Mutating an antibody Fv against a Helicobacter DUF2018 family protein

The target is a DUF2018 family protein from Helicobacter: MSIDEKVDDELALEMSLEEMAMEVIDMLGVALYFAGAKKPHIEKLIELYSSQMDKFYELLPEDAAYGRDEMIEIIKSLKNDYPQFFHS

The starting Fv, numbered sequentially along each chain: VH: EVQLVESGGGLVQPGGSLRLSCAASGFDLSLYFMHWVRQAPGKGLEWVAYILQVLNLTSYADSVKGRFTISADTSKNTAYLQMNSLRAEDTAVYYCARDYRRRWGGSYIDYWGQGTLVTVSS VL: DIQMTQSPSSLSASVGDRVTITCRASQSIYNRLAWYQQKPGKAPKLLIYSASSLQSGVPSRFSGSGSGTDFTLTISSLQPEDFATYYCQQTLRAPYTFGQGTKVEIK

All structures here are modeled, and every binding outcome is a prediction drawn from them rather than a measurement.

H:F33Y + L:Y96F ranks far worse than the starting design, our initial baseline. H: and L: mark the heavy and light chains; target residues have no prefix. In the baseline, H:F33 in CDR-H1 rests against E18 and M22, and L:Y96 in CDR-L3 also meets E18. The candidate only adds one hydroxyl and removes another, yet it cannot be placed reliably, and either change could be responsible.

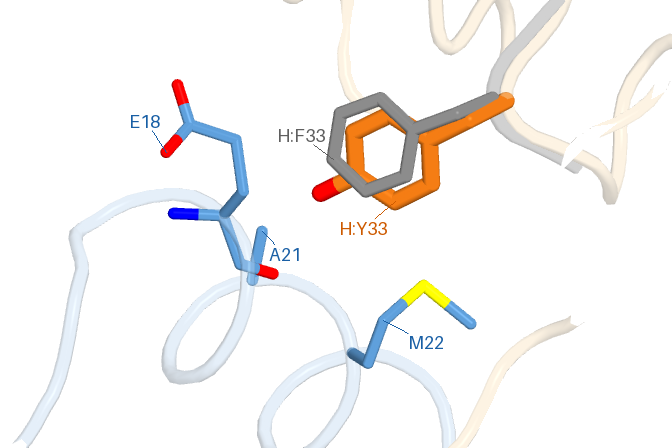
H:F33Y overlaid on the baseline pose near E18, A21 and M22, with the old side chain gray, the new one orange and target residues blue. In every panel, a dashed line is a polar contact in that particular model; the text counts only contacts that most of the models share.

H:Y50F + L:L92P gives a large predicted loss. H:Y50 in CDR-H2 hydrogen bonds to E18, and the backbone of L:L92 in CDR-L3 bonds to S16. Phenylalanine lacks the hydroxyl and proline constrains the backbone, so both bonds may be at risk, though the new pose is too uncertain to tell.

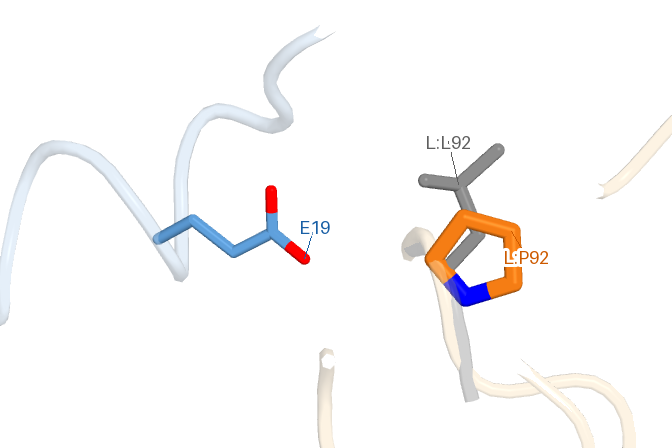
L:L92P overlaid on the baseline pose, with E19.

L:Y30F ranks about level with the baseline and is not kept. This CDR-L1 ring still lies against E14 and now touches L11 too, suggesting that its hydroxyl contributes little.

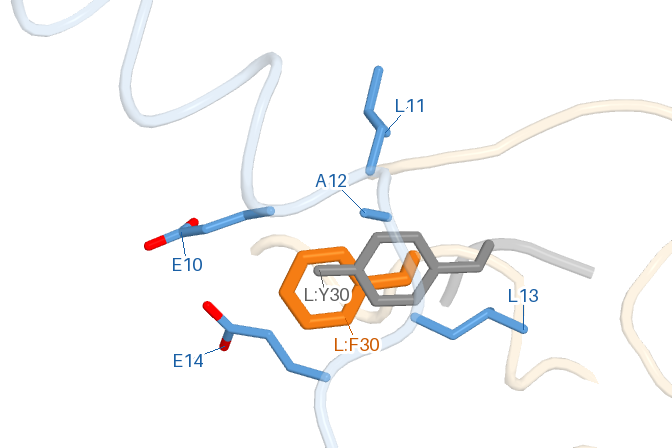
L:Y30F beside target residues E10 through E14.

H:F33H + L:A94Y is a much poorer predicted binder. It puts a more polar ring beside M22 and a bulky one in CDR-L3, where alanine only grazed E18. Polarity or crowding could be the trouble, but there is no dependable pose to check.

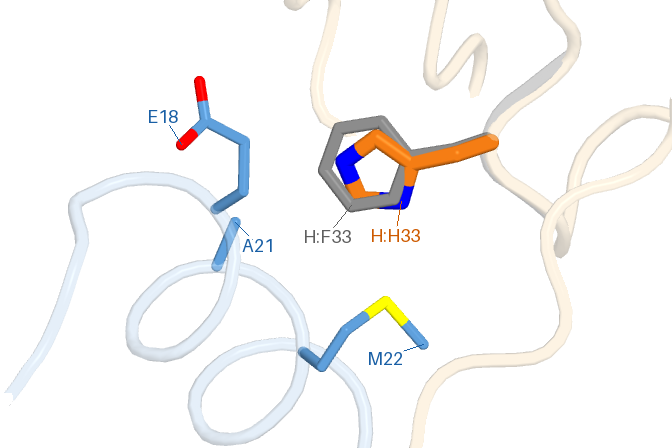
H:F33H overlaid on the baseline pose near E18, A21 and M22.

H:Y50V is predicted to destabilize the complex greatly. Valine has neither the ring that lies against E18 nor the hydroxyl that bonds to it, and the binding pose becomes uncertain. The tyrosine evidently matters, although this mutation cannot separate its two roles.

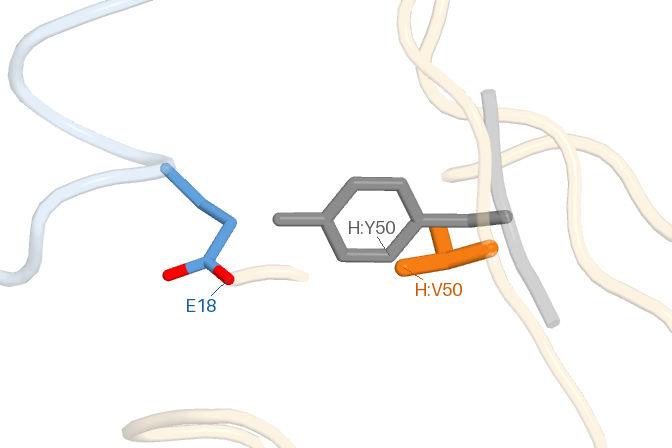
H:Y50V next to E18.

H:D28R brings a large predicted gain and becomes the baseline. The CDR-H1 aspartate sat close to E47, acid against acid. Arginine forms a salt bridge with E47 and lies along E43 and K44. Nearby, H:S30 gains a hydrogen bond to E47, and both it and H:L31 settle against that glutamate. Turning repulsion into attraction apparently outweighs the like charge of K44.

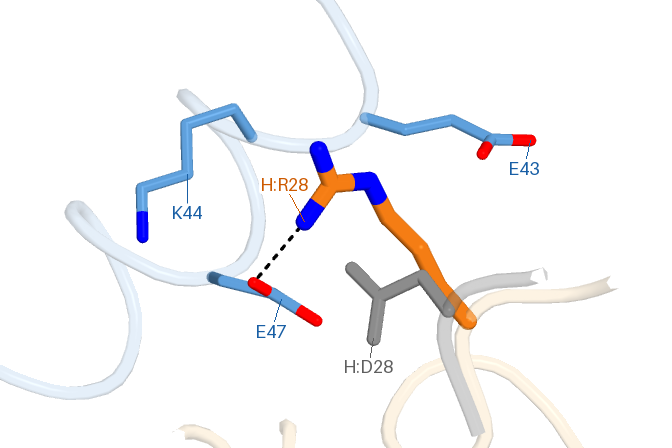
H:D28R with E43, K44 and E47.

H:F33H on its own ranks far worse. Histidine still touches E18 and M22 but loses A21, which phenylalanine reaches in this baseline. Hydrogen bonds from H:N56 to D54 and from L:Y96 to E18 also disappear, as does the L:Y30 contact with E14. A polar ring probably suits the nonpolar A21 and M22 patch poorly.

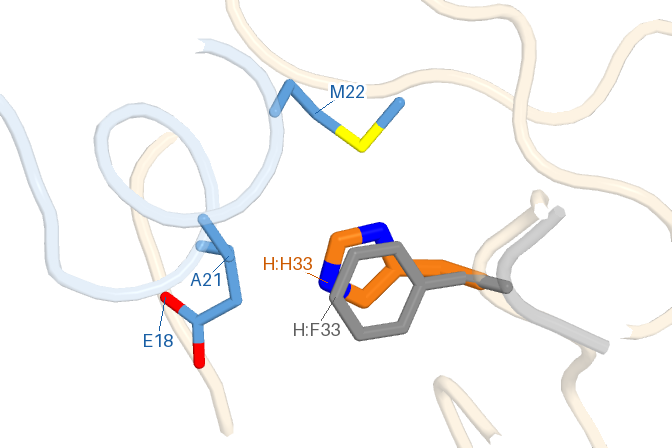
H:F33H facing E18, A21 and M22.

With H:F33L, predicted binding is essentially unchanged, and the baseline stays. Leucine retains only E18. H:L52 picks up M22 and H:R101 picks up E19, while the H:N56 bond to D54 and the H:W104 contact with M15 go. Set beside histidine, this suggests that being nonpolar matters more here than being aromatic.

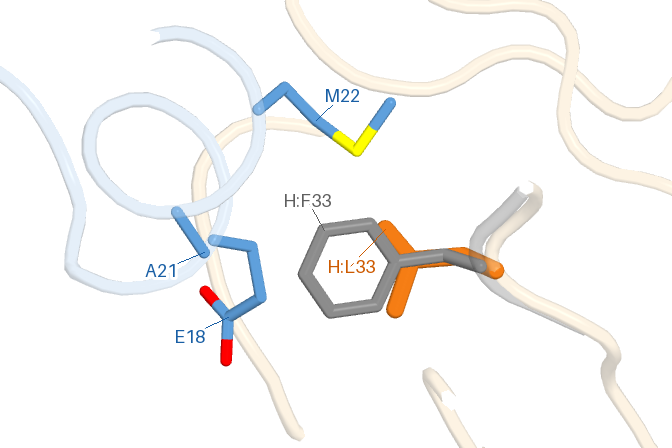
H:F33L facing E18, A21 and M22.

H:L31I + H:L52Y is a poorer predicted binder. In CDR-H1, isoleucine keeps E43 and I46 but loses E47; in CDR-H2, tyrosine keeps I25 and adds A21. H:Y32 gains a hydrogen bond to E43, but H:R28 parts from K44, H:F33 from A21 and H:V54 from E47. The new shapes may displace their neighbors, though neither mutation can be singled out.

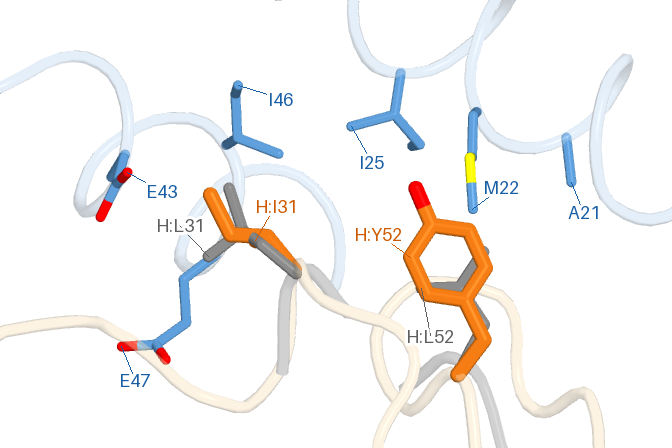
H:L31I + H:L52Y among A21, M22, I25, E43, I46 and E47.

For H:L31A + H:F33W, the predicted loss is large. Alanine removes most of a side chain that covered E43, I46 and E47, while tryptophan needs more room at E18, A21 and M22. A gap, a clash or both are plausible, but no reliable pose emerges.

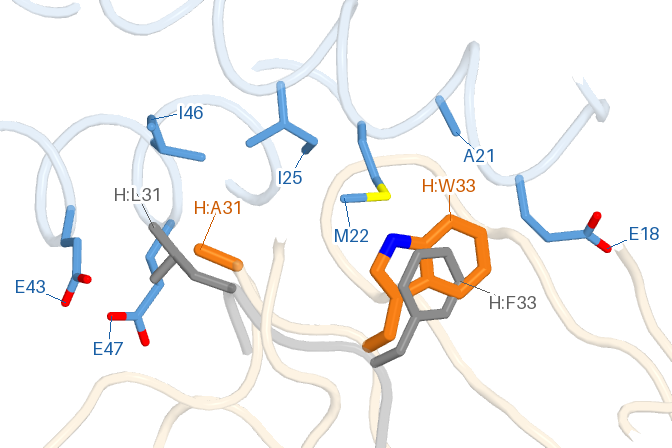
H:L31A + H:F33W with E18, A21, M22, I25, E43, I46 and E47.

H:R101Y + H:S107L is predicted to stabilize the complex, and both CDR-H3 mutations join the baseline. Arginine touched M22 and formed a salt bridge with D26. Tyrosine gives up that bridge to lie across E19, M22 and E23, hydrogen bonding to E23. Leucine reaches E18 and E19, where serine had no consistent contact, and H:W104 loses M15. Glutamates have nonpolar stems as well as charged tips, so broader packing may explain the pair's gain.

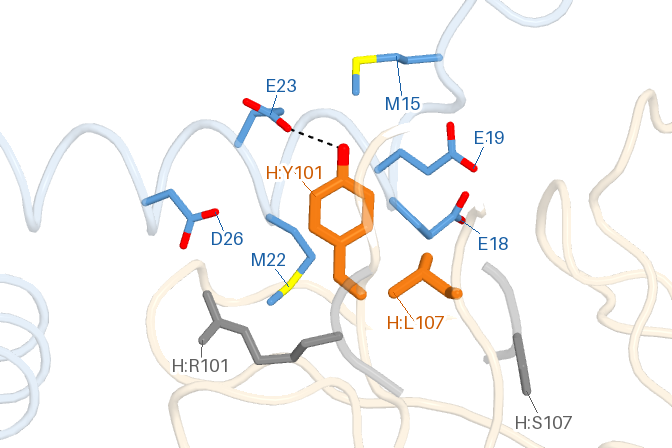
H:R101Y + H:S107L with M15, E18, E19, M22, E23 and D26.

H:L31K ranks worse. Lysine retains E43 and reaches I25 but leaves I46 and E47, and H:R28 loses its packing against E43, K44 and E47. Even among acids, a positive charge seems a poor trade for leucine's fit against the hydrophobic I46.

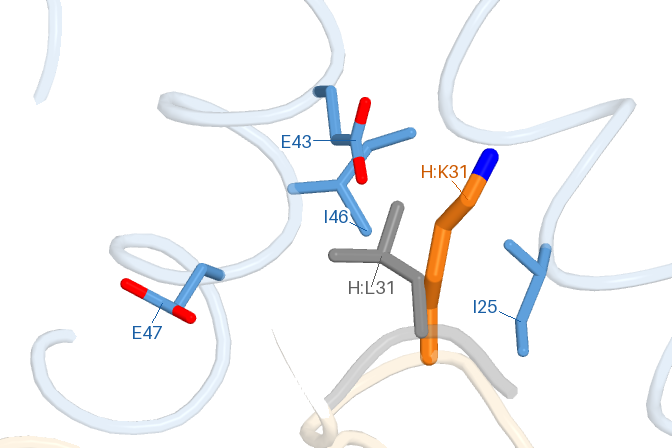
H:L31K near I25, E43, I46 and E47.

H:Y32H + H:W104P is a better predicted binder and becomes the baseline. The CDR-H1 tyrosine only brushed E43, as the CDR-H3 tryptophan did A12, and neither replacement holds a lasting contact with the target. The contacts do not explain this gain. Proline might favor a useful loop shape, but that is conjecture.

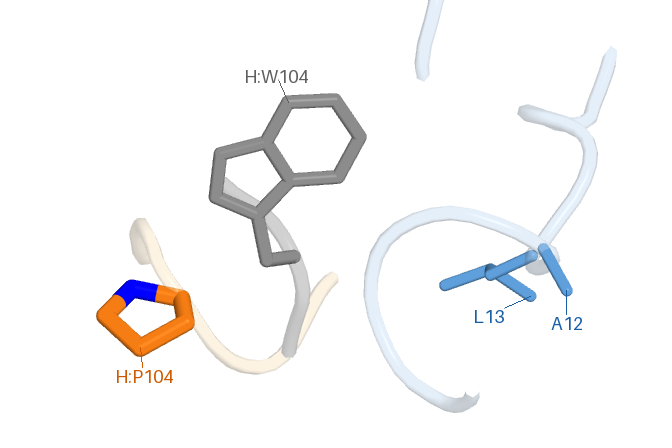
H:W104P near A12 and L13.

H:L31F leads to a predicted loss. Phenylalanine keeps E43, I46 and E47 and adds I25, but packing is lost between H:R28 and K44, H:S30 and E47, and H:F33 and A21. The larger ring seems to win its extra contact at its neighbors' expense.

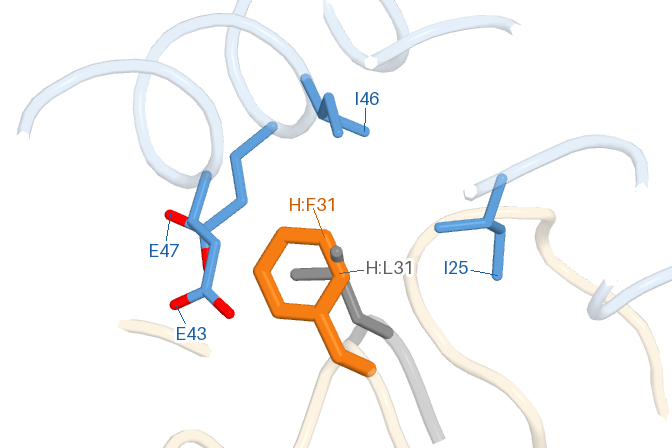
H:L31F near I25, E43, I46 and E47.

H:F33R + H:Y50F ranks far worse. Arginine touches only E18, abandoning A21 and M22, while phenylalanine stays against E18 without the hydrogen bond. H:L55 also loses V24, L:L92 its bond to S16 and L:Y96 its packing with E18. New contacts from H:L107 to M22 and L:Y30 to E14 evidently do not compensate. Both mutations are plausible culprits.

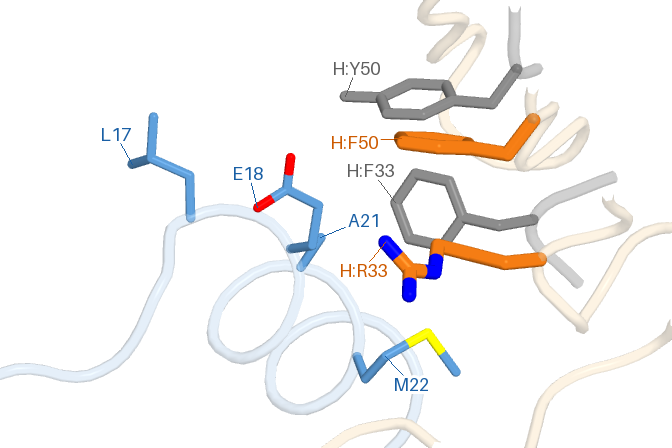
H:F33R + H:Y50F with L17, E18, A21 and M22.

H:S30T is predicted to destabilize the complex. Threonine preserves this CDR-H1 hydrogen bond to E47 but no longer nestles against the residue. H:L31 also loses E47, and H:R28 comes away from E43 and K44. The added methyl group may disturb a closely fitted stretch of loop.

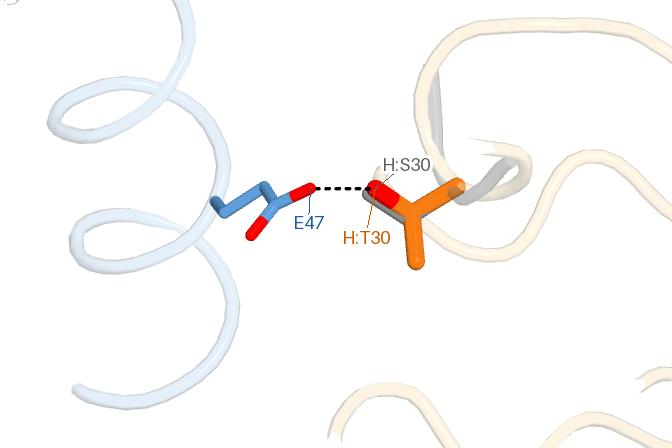
H:S30T next to E47.

H:L31P + H:Y101F is a poorer predicted binder. Proline retains only E43, and phenylalanine keeps E19 and M22 but trades E23, hydrogen bond included, for E18. H:H32 gains a bond to E43, H:L57 reaches L17 and H:R103 reaches E19, while packing is lost from H:R28 to E47, H:F33 to A21 and H:L52 to M22. The cost could come from the proline, the missing hydroxyl or both.

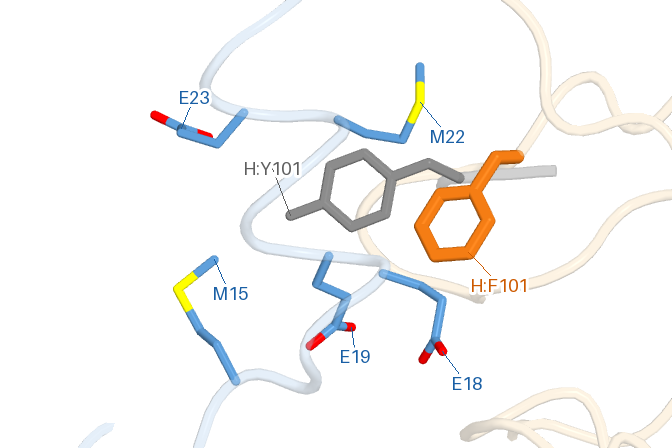
H:Y101F with M15, E18, E19, M22 and E23.

The best design overall carries H:D28R + H:Y32H + H:R101Y + H:W104P + H:S107L. It ranks far better than the start and has a confidently modeled interface.

Its sequence: VH: EVQLVESGGGLVQPGGSLRLSCAASGFRLSLHFMHWVRQAPGKGLEWVAYILQVLNLTSYADSVKGRFTISADTSKNTAYLQMNSLRAEDTAVYYCARDYYRRPGGLYIDYWGQGTLVTVSS VL: DIQMTQSPSSLSASVGDRVTITCRASQSIYNRLAWYQQKPGKAPKLLIYSASSLQSGVPSRFSGSGSGTDFTLTISSLQPEDFATYYCQQTLRAPYTFGQGTKVEIK

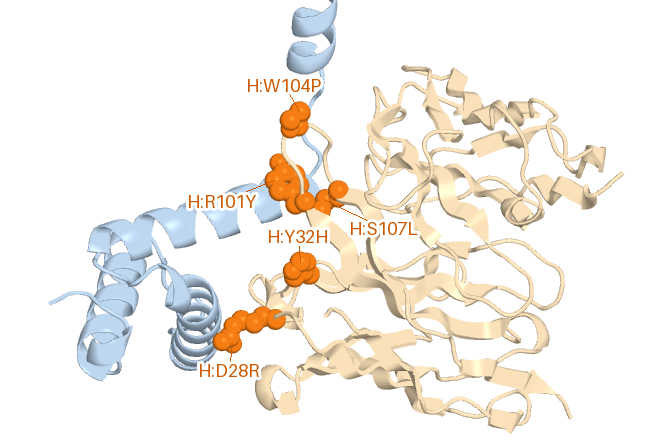
The final complex, with the target pale blue, the binder pale orange and side chains that differ from the start as orange spheres.

Against this acidic, largely helical site, the predictions favor well-placed positive charges and hydrogen bond donors around a snug nonpolar center. Near E47 they favor arginine at H:28 over aspartate, serine at H:30 over threonine, and leucine at H:31 over lysine or phenylalanine. Near E18, A21 and M22, they favor phenylalanine or leucine at H:33 and tyrosine at H:50. In CDR-H3, H:Y101 and H:L107 are favored together, covering E18, E19, M22 and E23. H:H32 and H:P104 also help as a pair, for reasons that remain unclear.

The rest of the modeled interface is untested one residue at a time. H:L52, H:V54 and H:L55 form a hydrophobic cluster around I25, H:R103 pairs with E23 and D26, and L:R32 pairs with E19. H:N56, L:Y96 and the L:L92 backbone hydrogen bond to D54, E18 and S16 respectively.

The predictions argue against an acid facing E47, polar or oversized side chains at H:31 and H:33, and removing the tyrosine that bonds to E18 from H:50. They also suggest judging any new contact by what its neighbors give up.